Designing a minibinder for a type II secretion system protein

The target is a type II secretion system protein from a Candidatus Saccharibacteria bacterium, possibly a single domain of it.

Target sequence: MRTKFLKFRQAGDTIVEVMASITVLGLAMGAAYGLSNRSFNTAVHTHDRIEALSLAAGQIEFLKDRGLKNTIGTLPSGQFCFNDSNGSTMGVSSCQAYRGSIYNIVISYSANVFTVRTTWIAGGSGDQKQLTLFYKPPS

The site combines a stretch of beta sheet with neighbouring helices and loops, and is met by a 78-residue minibinder.

Starting binder sequence: GVRVAVITDDDGDVVAVVLIPDDDGDGDIALSEEDNALVRDILEELADQDPDLPPPPIPDDATQAEIEAAVRDFLAAL

The predicted pose of the binder on its target:
């Protein structure tokens, strides 16, 4: 059985491992794809999931910057997030309060893969929601 | 249910995988057998692009943590 796979792409950028993948991720996930649970298609159906993904992609941009500067080794060994204003790392107790939003974003690093977990409480229902982004920096 | 997005760079190399649980039924730590099969199928499809890289096994009763570990381990091996 052949399965079609929607790939997200950089729009004309020359520094691929650094810039375009995560920026294109946020735009393509929010704007143009139809994905499903059956054929490698994933749809982001709600505004809060698009927003959560955009915030997670913003955290990935700071990780990409650390890769460019060869400073990934300076990141905390435990859980952390980035300060959106300056890209410094913060402990998890600051990650929601600093952002001023309903979203909590926690980053961890293991085996050369970053796990960016975004959680929030859905307005109206009170259910906890989450999405998890696994990001592999260029080797 | 779960939705999966795979992001590649311009060369076609996988740089990110996103797991997005469905809105109304996915507060639990365990995914269904259908969810596990979907993630397994996606990893197998990605592994076909690199014949030296077998995907890690994902059992039908895998927990969410086990699926996340499988995805992370697969990305780490790329």
């Amino acid at each position: 059985m052949r399965t079609k796979f929607l790939k997200f792409r950089q729009a004309g950028d020359t520094i691929v491992e650094v810039m375009a993948s995560i920026t294109v991720l946020g735009l393509a996930m929010g704007a143009a794809y139809g994905l499903s649970n059956r054929s490698f298609n994933t749809a982001v159906h709600t505004h809060d999931r698009i927003e959560a993904l955009s915030l997670a992609a913003g955290q990935i941009e700071f990780l990409k910057d650390r890769g460019l500067k060869n400073t990934i080794g300076t990141l905390p060994s435990g859980q952390f997030c980035f300060n959106d204003s300056n890209g410094s790392t913060m402990g998890v107790s600051s990650c929601q309060a600093y952002r001023g939003s309903i979203y909590n974003i926690v980053i961890s690093y293991s085996a050369n893969v970053f796990t960016v977990r975004t959680t929030w409480i859905a307005g109206g229902s009170g259910d906890q929601k989450q999405l998890t982004l696994f990001y592999k920096p260029p080797s | 249910g779960v939705r999966v997005a795979v992001i590649t760079d311009d060369d076609g190399d996988v740089v990110a995988v996103v797991l997005i649980p469905d809105d109304d039924g996915d507060g639990d730590i365990a995914l269904s057998e259908e969810d596990n099969a979907l993630v397994r199928d996606i990893l197998e499809e990605l592994a076909d692009q690199d014949p030296d890289l077998p995907p890690p096994p994902i059992p039908d009763d895998a927990t969410q943590a086990e699926i996340e570990a499988a995805v992370r381990d697969f990305l780490a091996a790329l």

The binder's second strand pairs with the target backbone at T132, F134 and K136, its second helix lies over the target's sheet, and its first strand reaches target L25 and A43. All structures and binding outcomes here are computational estimates, with no measurement behind them. Every mutation is in the binder, and each candidate is built on and compared with the reference, the best design so far.

Problem: What does L19F, in the second strand, do to the starting design?

Solution: Predicted binding is weaker. Binder L19 makes a backbone hydrogen bond with target T132 and rests against target F134. A rigid ring may fit poorly in this arrangement, but the candidate cannot be placed reliably on the target, so its contacts are unknown.

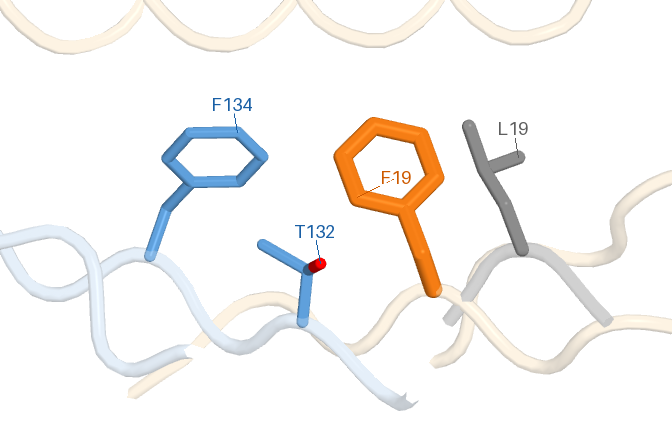
L19F near target T132 and F134, with the old side chain gray, the new one orange and target residues blue. These views use one predicted model apiece and draw its polar contacts as dashes; the text follows the consensus of the predictions, so the two can differ.

Problem: How does I20A, one step along that strand, compare?

Solution: It ranks lower and yields no dependable bound structure. Binder I20 lies against target R49, whose long side chain offers nonpolar surface as well as charge. Alanine is probably too short to preserve that contact.

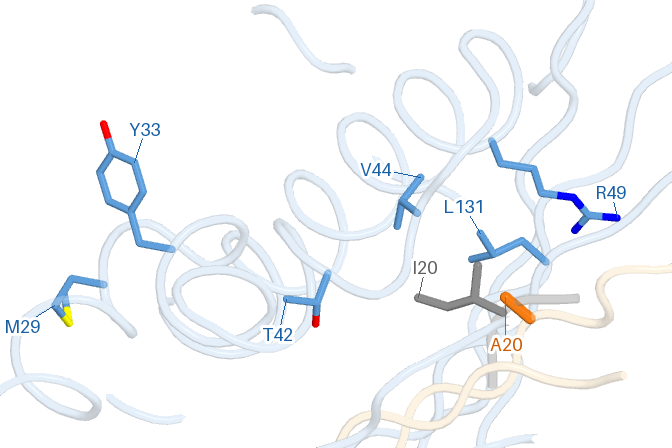
I20A with target residues including T42, V44, R49 and L131.

Problem: What comes of A5W/V71Y, in the first strand and second helix?

Solution: This candidate is expected to be a weaker binder, and its placement is uncertain. Binder A5 has no consistent target contact, while V71 touches target F134. Either new ring could crowd its surroundings, but their effects cannot be separated.

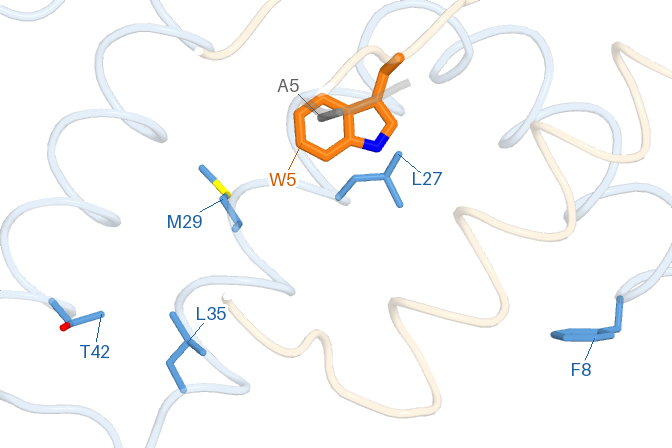
A5W with target F8, L27, M29, L35 and T42.

Problem: What is the effect of E68Q in the second helix?

Solution: It is predicted to impair binding, so the starting design remains the reference. Binder E68 forms a salt bridge with target R117 and leans on target F134. Glutamine has a similar size but no charge, which suggests that the salt bridge matters, although no reliable model shows the new contacts.

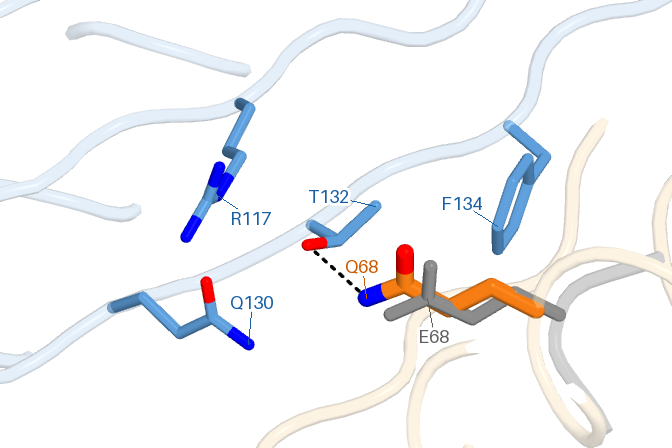
E68Q with target R117, Q130, T132 and F134.

Problem: How does P21V/D24V, in the second strand and the following loop, fare?

Solution: Predicted binding is stronger, and this becomes the reference. Previously, binder P21 touches target Q130 and hydrogen bonds through its backbone to target R49, while binder D24 only grazes target K129. Now V21 pairs backbone to backbone with target Q130, and V24 does so with target Q128 while nestling against both glutamines. The binder shifts, adding a hydrogen bond from its E68 to target Q130 and a contact from its L75 to target K136. Valine favours strands and has the backbone NH that proline lacks, so longer strand pairing is a likely cause, though neither mutation can be credited alone.

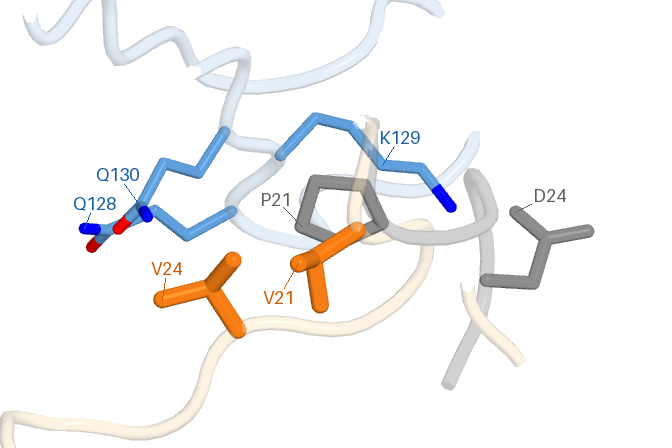
P21V/D24V beside target Q128, K129 and Q130, with the old binder overlaid on the new pose.

Problem: Does V18I, in the second strand, make a difference?

Solution: It ranks about the same and is not kept. Valine and isoleucine both sit against target L131 and L133, so this hydrophobic patch seems to accept the extra carbon without rewarding it.

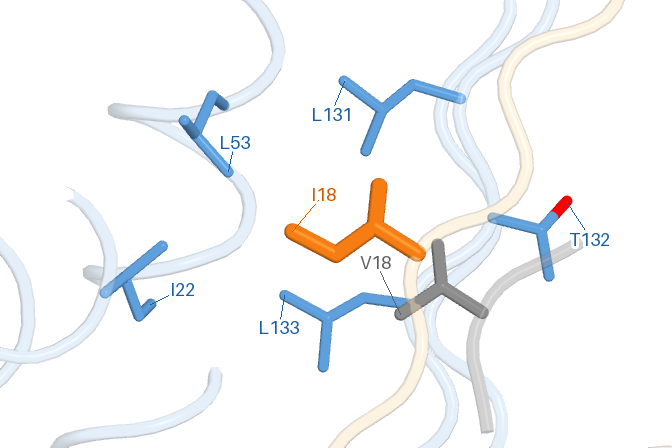
V18I with target residues including L53, L131 and L133.

Problem: What happens with V4L/E45F, in the first strand and first helix?

Solution: The pair ranks lower and is dropped. Binder V4 only brushes target K7, F8 and R9, and binder E45 has no regular partner on the target. With no trustworthy model of the new complex, the contacts do not explain the loss.

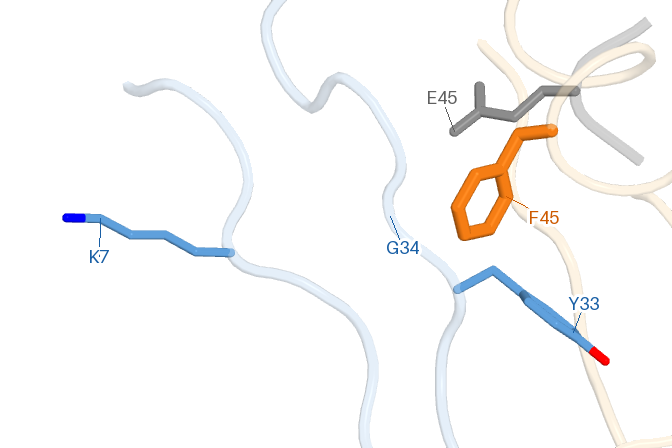
E45F with target K7, Y33 and G34.

Problem: How does E45S/E68L, with one mutation in each helix, compare?

Solution: Predicted binding is far weaker, and no clear binding mode emerges. Binder E45 makes no lasting target contact, but E68 engages target R117, Q130 and F134. Leucine can supply neither the salt bridge nor the side-chain hydrogen bond. That reading agrees with E68Q, though E45S may also contribute.

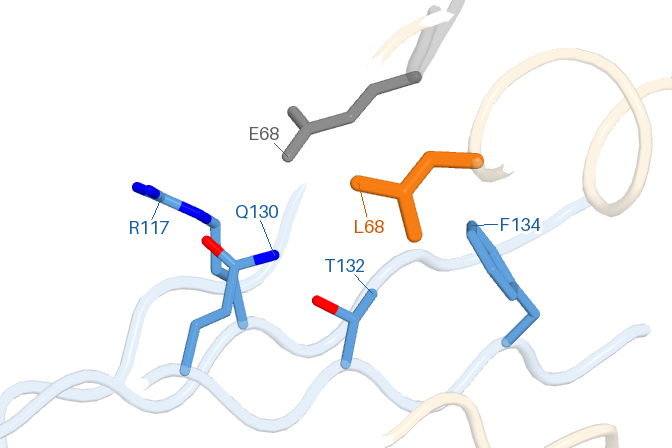
E68L with target R117, Q130, T132 and F134.

Problem: What follows from D35E/L75F, in the first and second helices?

Solution: The candidate is expected to be a much weaker binder. Binder D35 scarcely reaches target A11, whereas L75 fits against target V113, F134 and K136, also bonding to the last through its backbone. Phenylalanine may be too bulky there, but the new complex is too uncertain to check, and D35E is not ruled out.

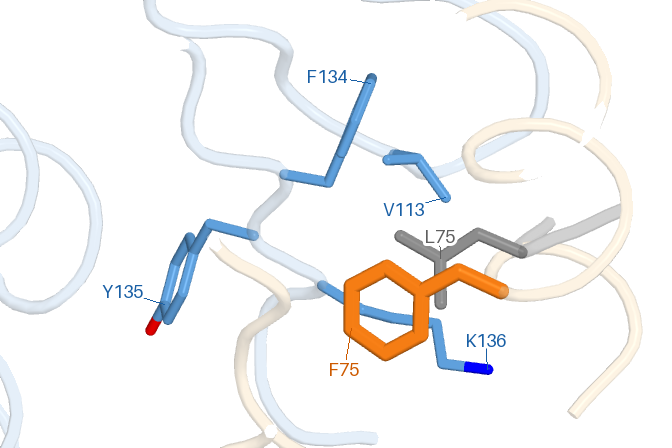
L75F with target V113, F134, Y135 and K136.

Problem: What does E34W do in the first helix?

Solution: It ranks far lower, leaving the reference unchanged. Binder E34 has only a glancing contact with target A11, and the candidate cannot be positioned with confidence. The contacts leave this large loss unexplained.

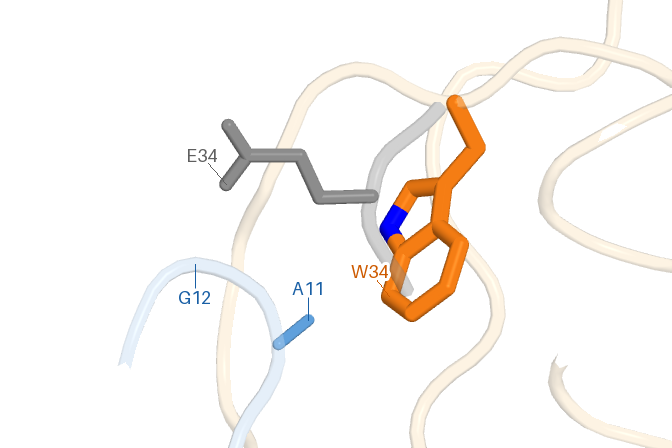
E34W with target A11 and G12.

Problem: How does V71I, in the second helix, fare?

Solution: It is predicted to improve binding and is carried forward. Both side chains touch target F134, but the binder moves, and its L78 replaces L75 in resting against target K136. One extra carbon may fill the space beside the target's ring more snugly. The earlier tyrosine is much larger and came with A5W, so it sets no firm size limit.

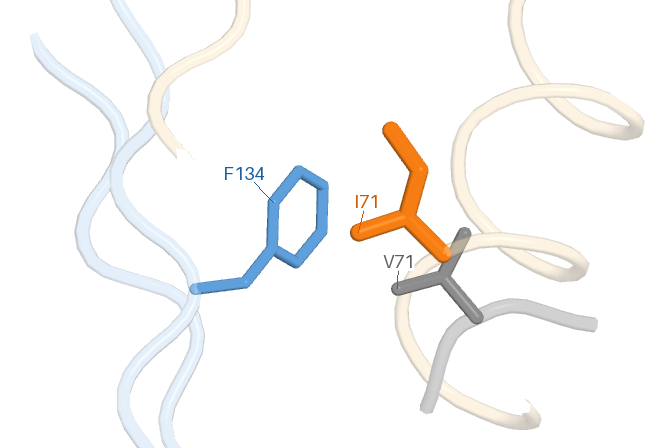
V71I beside target F134.

Problem: What comes of A16I/D23R, in the second strand and the following loop?

Solution: Predicted binding is essentially unchanged, and neither mutation is kept. Binder A16 hardly meets the target strand, while I16 lies against target L133 and Y135. Binder D23 sits near the like-charged target D127, and R23 removes that pairing but only skims target D127 and Q128. As the binder shifts, its V15 and V17 also meet target Y135 and F134, respectively. These apparent gains bring no net predicted benefit, for reasons the contacts do not reveal.

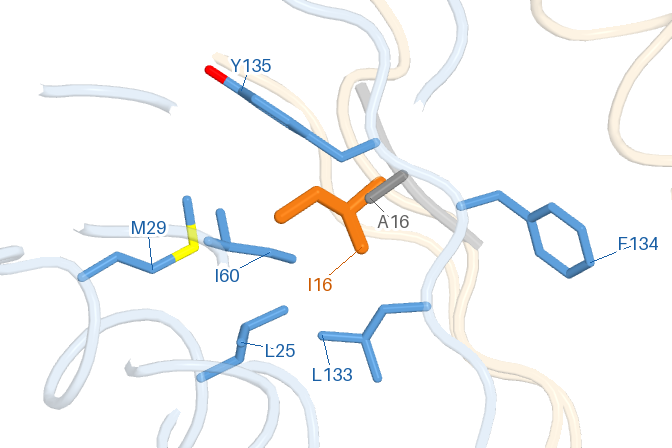
A16I with target residues including L133, F134 and Y135.

Problem: What is the effect of R3D/D23N, in the first strand and the loop after the second?

Solution: This candidate is expected to be a stronger binder and becomes the reference. Binder R3 holds a positive charge near target R49, whereas D3 forms a salt bridge with it and keeps the contact with target A43. Neutral N23 removes the negative charge near target D127 while making little contact itself, and a shift brings binder V15 against target Y135. Better charge matching is the likely reason, though neither mutation is tested alone.

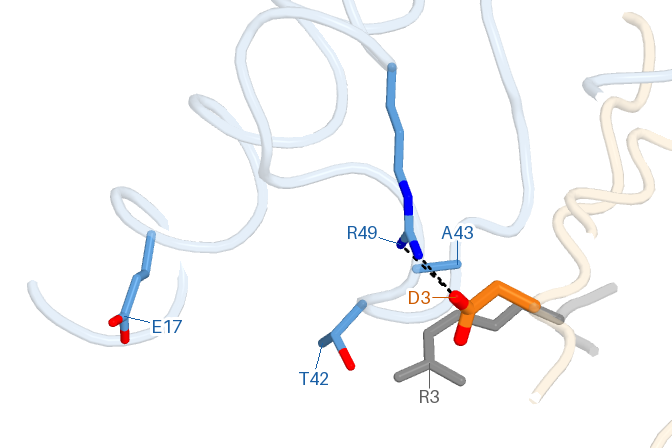
R3D with target E17, T42, A43 and R49.

Problem: What does L19F do when made in this reference?

Solution: It ranks about level, so leucine stays. Both residues keep the backbone hydrogen bond with target T132. The binder resettles, with its D3, I20 and L75 gaining contacts to target T42, A43 and K136, respectively. The same mutation ranks lower in the starting design, where L19 also touches target F134, so its cost appears to depend on the surrounding interface.

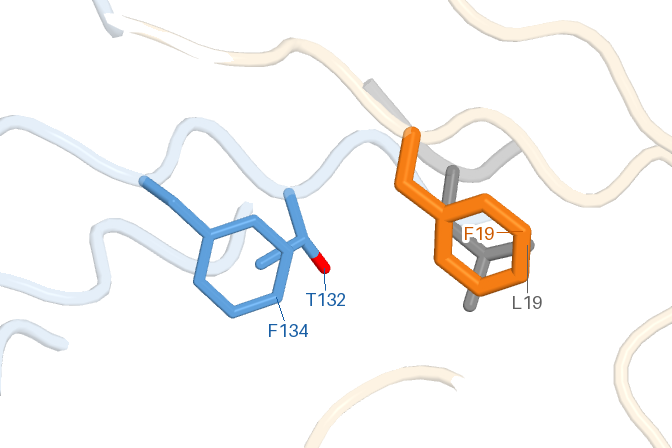
L19F with target T132 and F134.

Problem: How does L46M, in the first helix, compare?

Solution: It ranks higher and joins the reference. Neither leucine nor methionine makes a persistent target contact. The binder shifts so that its L75 again lies against target K136, while its V15 leaves target Y135 and its L78 loses a backbone hydrogen bond to target K136. Flexible methionine might adjust the binder's own packing, but the contacts give no direct explanation.

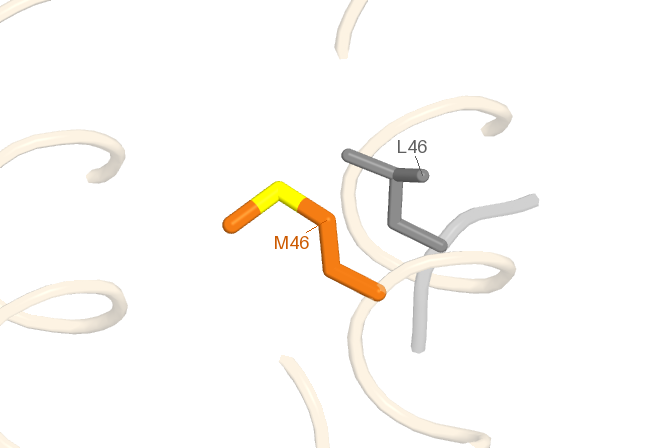
L46M, with no target residue near enough to be drawn.

Problem: What happens with L38W, also in the first helix?

Solution: It is predicted to impair binding severely and is discarded. Binder L38 makes only faint contact with target S39, while W38 presses against target R38. Binder L78 regains its backbone bond to target K136, but binder D22 loses a salt bridge with target K129. Accommodating the large ring may cost more than its new contact returns.

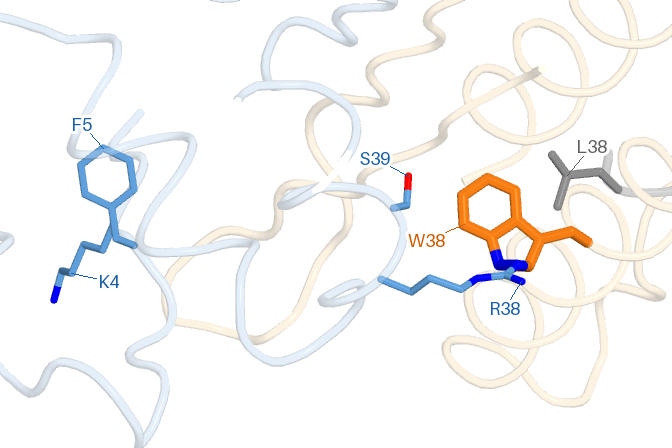
L38W with target K4, F5, R38 and S39.

The best design is therefore the L46M candidate, which carries R3D/P21V/D23N/D24V/L46M/V71I. Its predicted binding is far stronger than that of the starting design, and its interface is modelled with confidence.

Final binder sequence: GVDVAVITDDDGDVVAVVLIVDNVGDGDIALSEEDNALVRDILEEMADQDPDLPPPPIPDDATQAEIEAAIRDFLAAL

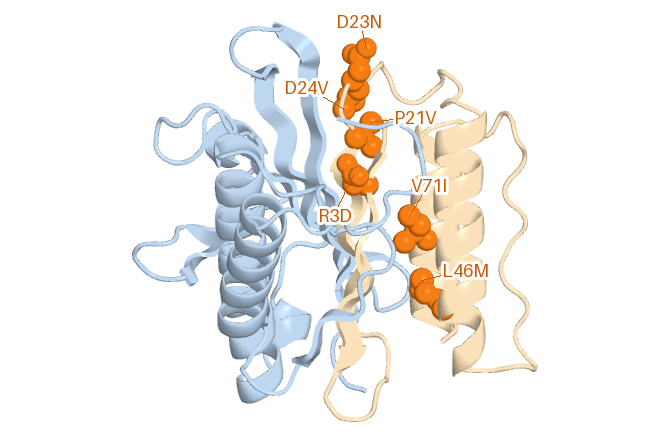
The whole final complex, with the target pale blue, the binder pale orange and side chains that differ from the start as orange spheres.

The predictions favour a binder that extends the target's sheet, with binder positions 15, 17, 19, 21 and 24 pairing through the backbone with target K136, F134, T132, Q130 and Q128. Valines at 21 and 24 suit this together. Valine or isoleucine at binder position 18 covers target L131 and L133, and isoleucine at 20 reaches target R49 and L131. On the binder's second helix, aliphatic I71 and L75 suit the surface around target F134.

They also favour acidic side chains opposite the target's basic ones: binder E68 for target R117, binder D3 and D22 for target R49, and D22 again for target K129. Neutral asparagine at binder position 23 accompanies these, and methionine at 46 appears to help indirectly. The changes to avoid are removing the charge at 68, shrinking 20 to alanine and adding tryptophan at 34 or 38. Aromatic substitutions elsewhere also call for caution, since no candidate carrying one ranks higher, although several include a second mutation.